A minibinder against a SycD/LcrH family chaperone

A single phenylalanine, carried on a helix in the company of methionines and leucines, marks the site examined here. The target was a SycD/LcrH family type III secretion system chaperone from Gammaproteobacteria, and the binder a three-helix protein of 67 residues. All structures and binding effects described here were computed, and none was measured in the laboratory.

Target sequence: MDLNDQKMLADYLKRGGSMKILCEMDESALETVYNYAFQLFENGQLNEAHRLFYFLANMDQWNFDYLLALGICCQKMGEHEQAIYCFSRSGQRELSDPRSSYYAGLSYQCLGNKQYARKAFNAAVQWCSDKPEYQDLKLKISAALARTMLEI

Starting binder: MELSEEEKEEAIKLLRDIFDVFREVSKENPRSVYRLLYAFLFKIGFDIDDARDVMSEFQEKIREEEQ

Modelled complex:
Amino acid sequence: MDLNDQKMLADYLKRGGSMKILCEMDESALETVYNYAFQLFENGQLNEAHRLFYFLANMDQWNFDYLLALGICCQKMGEHEQAIYCFSRSGQRELSDPRSSYYAGLSYQCLGNKQYARKAFNAAVQWCSDKPEYQDLKLKISAALARTMLEI
Amino acid sequence: MELSEEEKEEAIKLLRDIFDVFREVSKENPRSVYRLLYAFLFKIGFDIDDARDVMSEFQEKIREEEQ
């Protein structure tokens, strides 16, 4: 990129230009970055994976997959407040997907906030509904919810 | 507005931590990598002079490893 292209890009973003349009232009490159981040995460290289998911979530800040992955990565690193923030954002993006509420509930539980953990697990159970694709997940969430009631 | 010295340093650390990934992605589409990295730096608050300084360091490291 030459200086004129850099100035045009900076001005576009300063004027409120869409990052989403830029991400659509470079979708193939972003997908490759995401695949590398996922491989690092699976290999236990959490700091590097976190940096890449953080980059992705800043580039496409309402992308459900990026927000969920960043949140799960934070959760595995023990950064539960950051994880809950990510899951709040991913939940707003995909209201019917129970995973955001479920993972938020797990982080609230790790923080010792039983009231919010129950609230999050209840929401996740409701989003599972009676959909067969969520049957196993619903059982898992229901067990987690019951745990919060027994750990006074 | 302007980034603090600490905020700039955190962004530089981020790019260093993920350099190898962006180097690999740049082999197929270097224009996409540079556009995405500049956009990221502008998104988090770098002005053009500071972004060019950071990107100059990134480009220097790519040249050093190709030798």

In the starting model, the binder's first helix ran past target Arg51, Leu52 and Tyr36. Its second lay against target Met19, Phe55 and Met59, and its third reached target Leu3, Gln6 and Lys7. Each mutant carried one or two swaps and was compared with the template, meaning the best design up to that point.

1. In the p.Val25Leu mutant, the predicted bond with the target was weaker than in the template. Val25, on the binder's first helix, had nestled among target Ala29, Thr32, Val33 and Tyr36, whereas leucine reached only Thr32. Binder Ile18 also left target Arg51 and Leu52 for Phe55. The longer side chain probably fitted this spot less snugly than the compact valine.

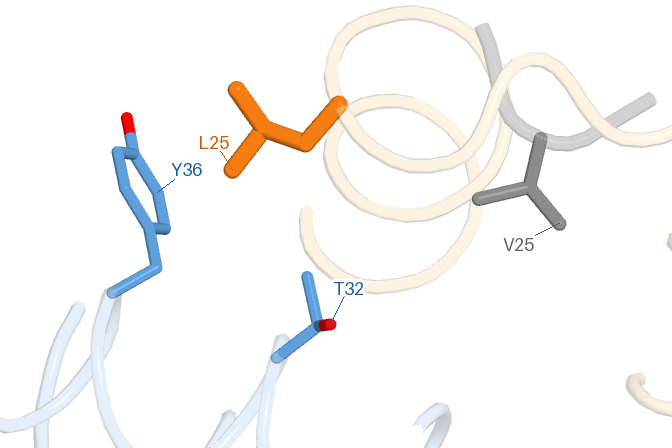
The p.Val25Leu swap beside target Thr32 and Tyr36, with the old side chain gray, the new one orange and target residues blue. Here and below, any dashes link polar atoms that lie close in one sampled model; the discussion ignores those that don't recur across predictions.

2. If p.Ile48Tyr + p.Arg52Phe were made, binding would probably be compromised. On the binder's third helix, Ile48 had rested against target Gln6 and Lys7, while Arg52 touched Leu3 and hydrogen-bonded to Gln6. The tyrosine met only Leu3, and the phenylalanine, which has no side-chain donor, merely grazed Gln6. Either swap could have been responsible.

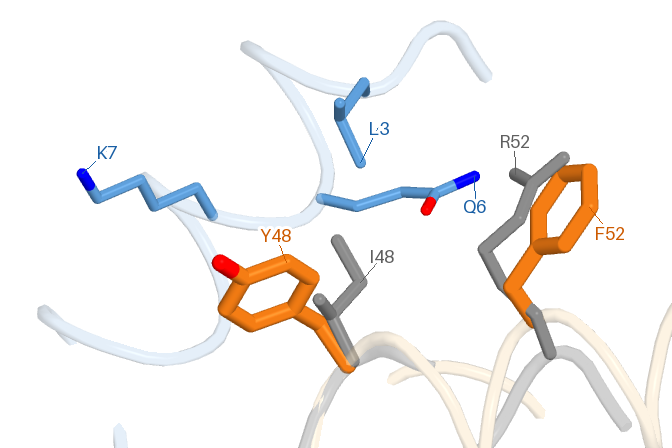
The p.Ile48Tyr + p.Arg52Phe swaps with target Leu3, Gln6 and Lys7.

3. The computed outcome of p.Leu36Val was a loss of binding. Leu36, on the binder's second helix, had lain against target Asp26, Leu30 and Met59; valine sat by Cys23, Met25 and Phe55 instead. It still found greasy partners, so the contacts gave no clear explanation, although valine's shorter reach and poorer helix propensity may have mattered.

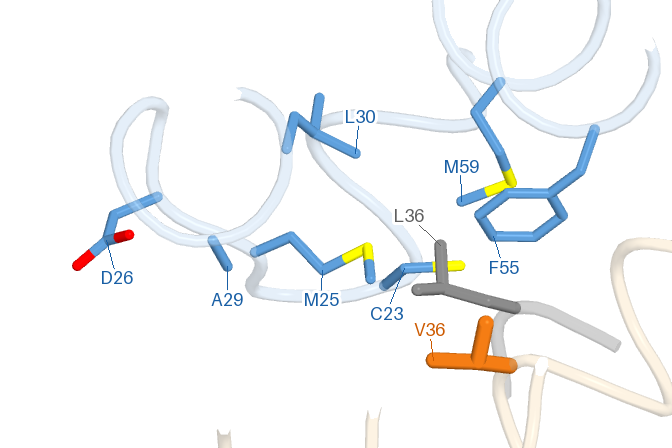
The p.Leu36Val swap among target Cys23, Met25, Asp26, Leu30, Phe55 and Met59.

4. With p.Arg35Asn + p.Lys43Phe, the modelled bond was far weaker than in the template. Both positions lay on the second helix. Arg35 had formed a salt bridge with target Asp26, and the short, neutral asparagine held no lasting contact. Lys43 had touched target Met19, but phenylalanine went to Tyr54, Phe55 and Asn58. The whole binder shifted, and its Glu10 replaced Asp17 as the partner of target Arg51. The two swaps' effects could not be separated.

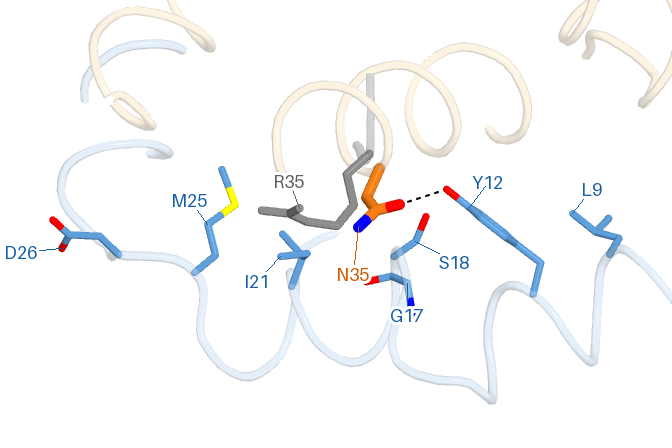
The p.Arg35Asn swap with target residues including Tyr12, Ile21, Met25 and Asp26.

5. Making p.Ala39Gly would probably compromise binding severely. The methyl group of Ala39, on the second helix, had touched target Met19, and without it the binder could not be placed reliably on the target. Glycine both removes that nonpolar contact and tends to loosen a helix, which may explain so large an effect from so small a change.

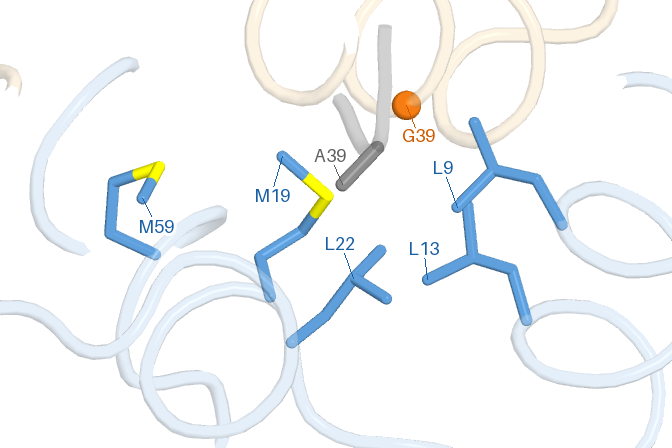
The p.Ala39Gly swap near target Leu9, Leu13, Met19, Leu22 and Met59.

6. The predicted outcome of p.Asp17Thr + p.Phe22Met was a gain in binding, and this mutant became the template. On the first helix, Thr17 gave up the aspartate's salt bridge to target Arg51 but lay against Glu48, Arg51 and Leu52. Met22 kept the phenylalanine's contact with target Phe55 and exchanged Val33 for Met25. Binder Ile18 moved onto Phe55 too, while binder Lys13 approached Arg51 despite their like charges. A better nonpolar fit may have outweighed the electrostatic cost, but neither swap could be credited alone.

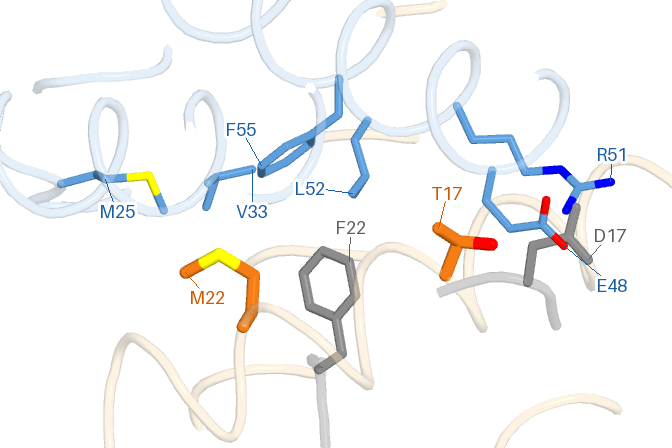
The p.Asp17Thr + p.Phe22Met swaps with target Met25, Val33, Glu48, Arg51, Leu52 and Phe55.

7. In the p.Lys43Tyr + p.Asp47Ser mutant, the computed bond was much weaker than in the new template. Lys43 now lay along target Met19 and Asn58 and hydrogen-bonded to Gln61. Tyrosine kept Met19 and Asn58 and added Leu13, but lost the hydrogen bond, and the binder settled in a different position. Neither aspartate nor serine at loop position 47 held on to the target. Suspicion therefore fell on the tyrosine, though an indirect effect of the loop remained possible.

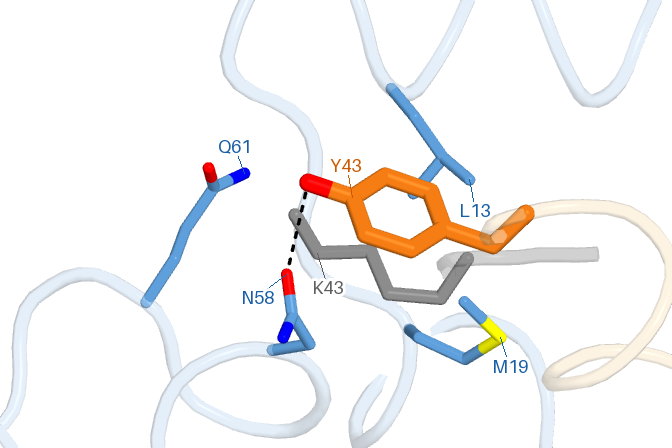
The p.Lys43Tyr swap with target Leu13, Met19, Asn58 and Gln61.

8. If p.Ala39Leu were made, binding would probably be improved, so the swap was carried into the template. Where alanine had touched only target Met19, leucine reached Leu9 and Leu13 as well. Nearby, binder Phe42 moved from target Gln6 and Leu9 onto Leu13. Together with the glycine result, this suggested a hydrophobic hollow that alanine had only partly filled.

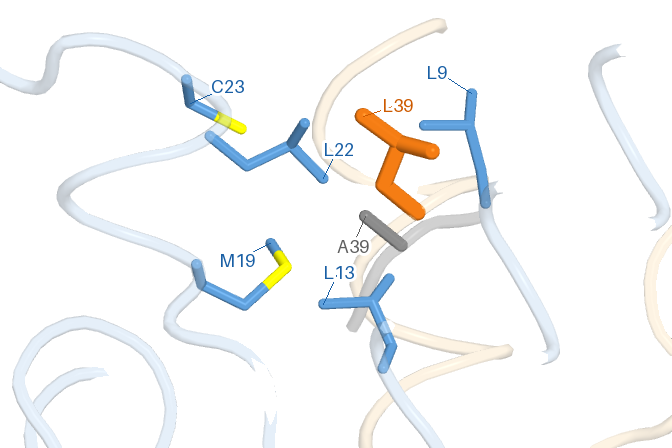
The p.Ala39Leu swap among target Leu9, Leu13, Met19, Leu22 and Cys23.

9. The modelled outcome of p.Phe42Leu + p.Arg52Lys was a large loss of binding. The ring of Phe42, on the second helix, had covered target Ala10 and Leu13, whereas leucine only brushed Gln6. Lysine preserved the charge of Arg52 but not its hydrogen bond to target Gln6, perhaps for want of the longer reach. Both swaps looked conservative, yet each loosened contact with the target's N-terminal helix.

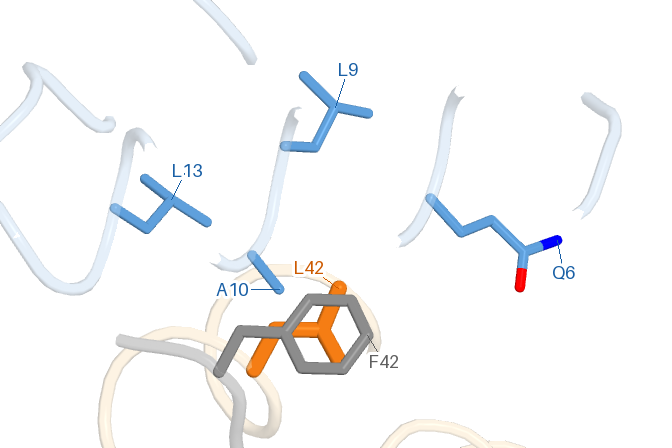
The p.Phe42Leu swap with target Gln6, Leu9, Ala10 and Leu13.

10. For p.Leu36Thr + p.Lys43Leu, the predicted bond was far weaker than in the template. Leu36 by now sat among target Cys23, Met25, Phe55 and Met59; threonine lost Met25 and brought a hydroxyl into greasy surroundings. Leucine at 43 retained target Met19 and Asn58 but lost Leu13, along with the lysine's hydrogen bonds to Gln61 and the Gly17 backbone. Either change was a plausible cause.

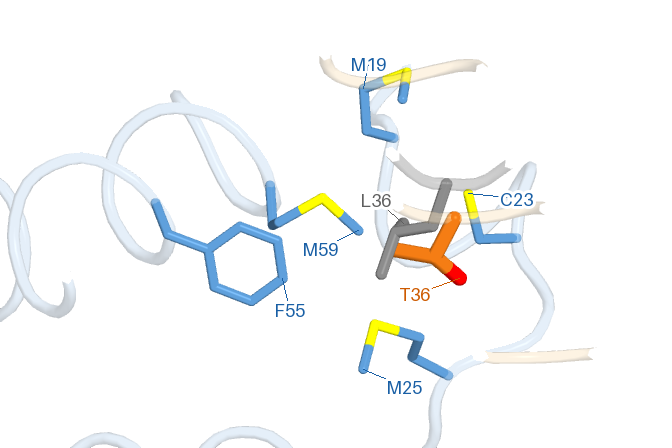
The p.Leu36Thr swap among target Met19, Cys23, Met25, Phe55 and Met59.

11. Introducing p.Phe42Val + p.Phe46Arg would probably compromise binding. Valine at 42 still touched target Ala10 but fell short of Leu13. At loop position 46, arginine skimmed target Lys14 just as phenylalanine had, now putting a positive charge near another. The missing ring at 42 echoed mutant 9, although it was again removed alongside a second swap.

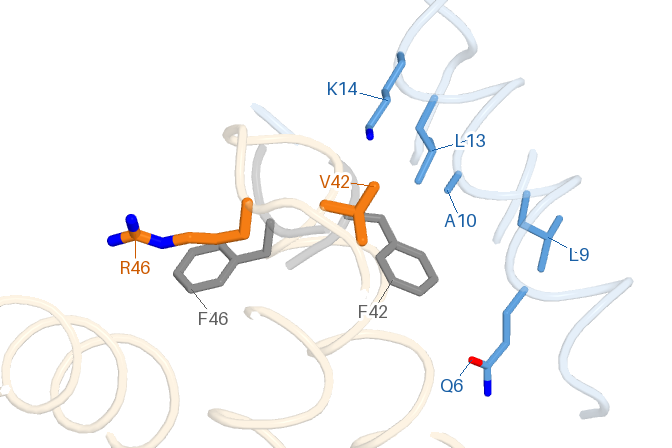
The p.Phe42Val + p.Phe46Arg swaps with target Gln6, Leu9, Ala10, Leu13 and Lys14.

12. The computed outcome of p.Tyr38Leu was a steep loss of binding. Tyr38, on the second helix, had leaned against target Met1 and Gln6 and hydrogen-bonded to the glutamine. Leucine, shorter and without a hydroxyl, hardly reached Gln6. This single swap showed that the tyrosine mattered in the model, though not whether its ring or its hydroxyl contributed more.

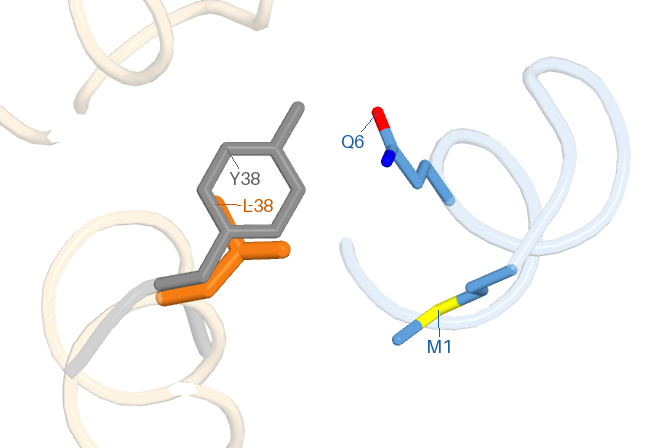
The p.Tyr38Leu swap beside target Met1 and Gln6.

13. In the p.Leu39Val mutant, the modelled bond was weaker than in the template. Valine kept target Leu9 and Met19 and picked up Cys23, but lost Leu13. Binder Phe42 also came off Leu13, and binder Lys43 lost its hydrogen bond to the target's Gly17 backbone. Leucine's extra length seemed to help seat its neighbours as well as fill the hollow.

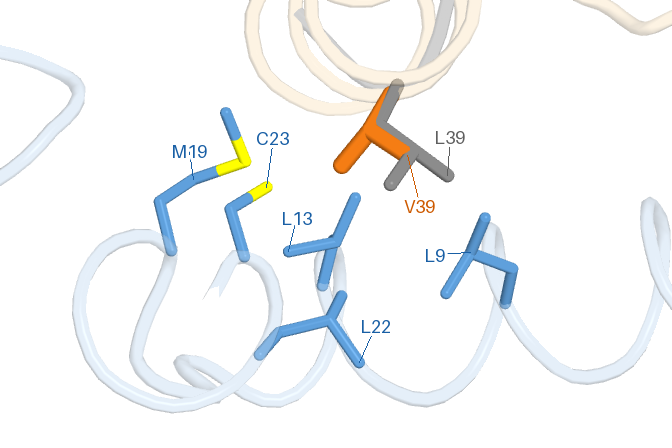
The p.Leu39Val swap among target Leu9, Leu13, Met19, Leu22 and Cys23.

14. If p.Leu14Phe were made, binding would probably be badly compromised. On the first helix, phenylalanine touched target Arg51 and Tyr54 just as leucine had, so the local contacts did not explain the result. Farther off, binder Met22 lost target Phe55 and binder Ile48 lost Leu3, hinting that the bulkier ring disturbed the overall fit.

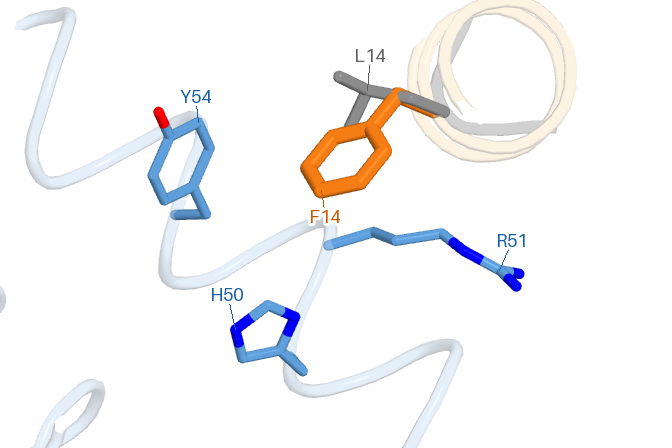
The p.Leu14Phe swap with target His50, Arg51 and Tyr54.

15. The predicted outcome of p.Met22Leu was a large loss of binding. Leucine had the same target partners as methionine, Met25 and Phe55, which left the size of the effect unexplained. Elsewhere, binder Lys43 lost its hydrogen bond to the target's Gly17 backbone and binder Ile48 left Leu3. An unbranched, flexible chain may adapt to this spot more easily than a branched one.

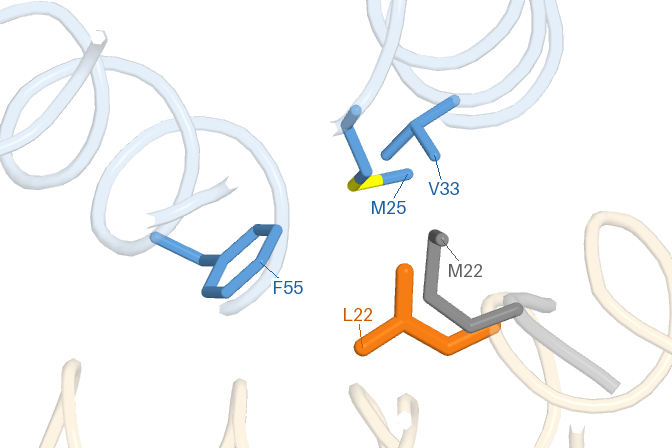
The p.Met22Leu swap with target Met25, Val33 and Phe55.

16. With p.Phe40Val, the computed bond was much weaker than in the template. Phe40, on the second helix, had spanned target Tyr54, Phe55 and Asn58, whereas valine touched only Phe55. Binder Lys43 again lost its bond to the target backbone. A small aliphatic side chain apparently could not replace a broad ring against this aromatic patch.

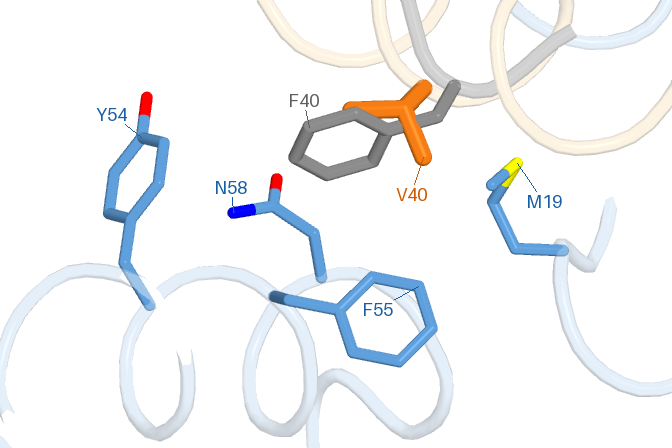
The p.Phe40Val swap with target Met19, Tyr54, Phe55 and Asn58.

17. Making p.Val21Ile + p.Leu39Tyr would probably compromise binding heavily. On the first helix, isoleucine kept the valine's contacts with target Val33 and Tyr36 but traded Leu52 for Thr32. Tyrosine at 39 stayed on target Met19 and turned from Leu9 and Leu13 to Leu22 and Cys23. The binder shifted as a whole, its Leu14 leaving target Tyr54. Added bulk at either position could have displaced it.

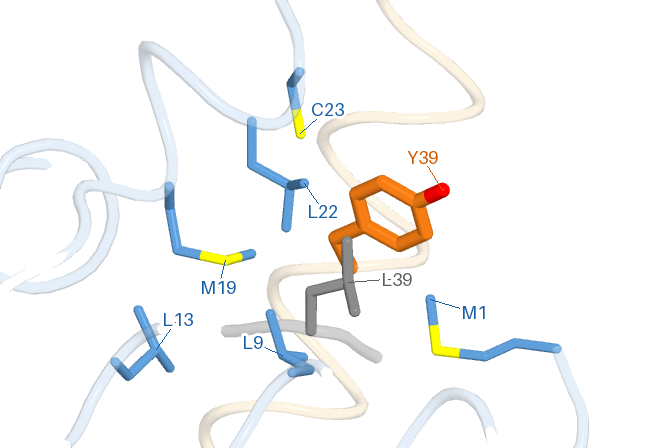
The p.Leu39Tyr swap among target Met1, Leu9, Leu13, Met19, Leu22 and Cys23.

18. The modelled outcome of p.Leu39Phe was a loss of binding. The ring kept target Leu9 and Met19 and spread to Met1, Leu22 and Cys23, but gave up Leu13. Wider contact was therefore no guarantee of a better fit. Of the side chains tried at 39, only leucine reached target Leu13, which may be why it fared best.

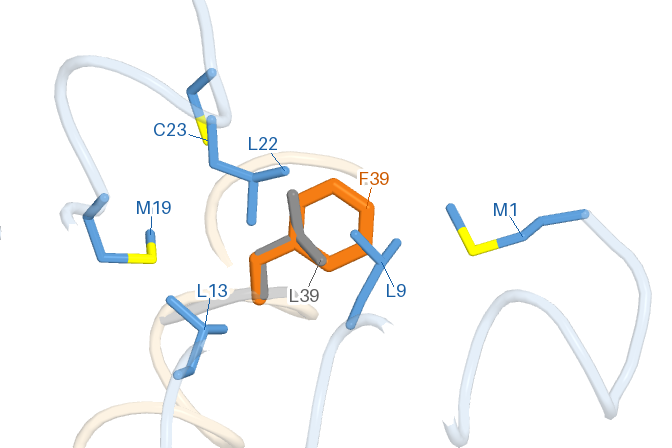
The p.Leu39Phe swap among target Met1, Leu9, Leu13, Met19, Leu22 and Cys23.

The best design overall was mutant 8, carrying p.Asp17Thr + p.Phe22Met + p.Ala39Leu. Its interface was modelled with confidence, and its predicted binding was far better than that of the starting binder.

Final binder: MELSEEEKEEAIKLLRTIFDVMREVSKENPRSVYRLLYLFLFKIGFDIDDARDVMSEFQEKIREEEQ

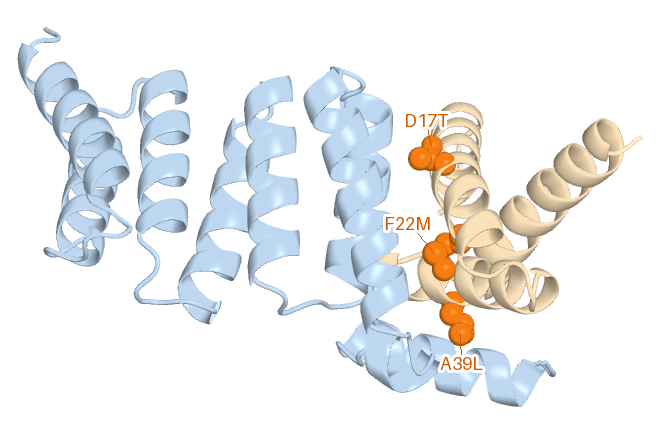
The final complex, with the target pale blue, the binder pale orange and the side chains that differ from the start shown as orange spheres.

For this target, the predictions favored closely sized nonpolar side chains, with the binder's second helix carrying much of the interface. They preferred leucine at 39 against target Leu9, Leu13 and Met19, phenylalanine at 40 over Tyr54 and Phe55, and leucine at 36 beside Met59. On the first helix, they favored leucine at 14 by target Arg51 and Tyr54, methionine at 22 by Met25 and Phe55, and compact valine at 25 by Ala29 and Thr32. Threonine at 17 arrived together with Met22, so its own worth remained unknown, but the best design did without a salt bridge to target Arg51.

Among polar contacts, the predictions most clearly favored binder Tyr38, hydrogen-bonded to target Gln6. Paired swaps gave more tentative support to binder Arg52 at that same glutamine, to Lys43 reaching Gln61 and the Gly17 backbone, and to the ring of Phe42 over Ala10 and Leu13. The changes to avoid, by these predictions, were glycine, valine or an aromatic ring at 39, smaller side chains at 36, 38 and 40, extra bulk at 14 and 25, and leucine in place of methionine at 22.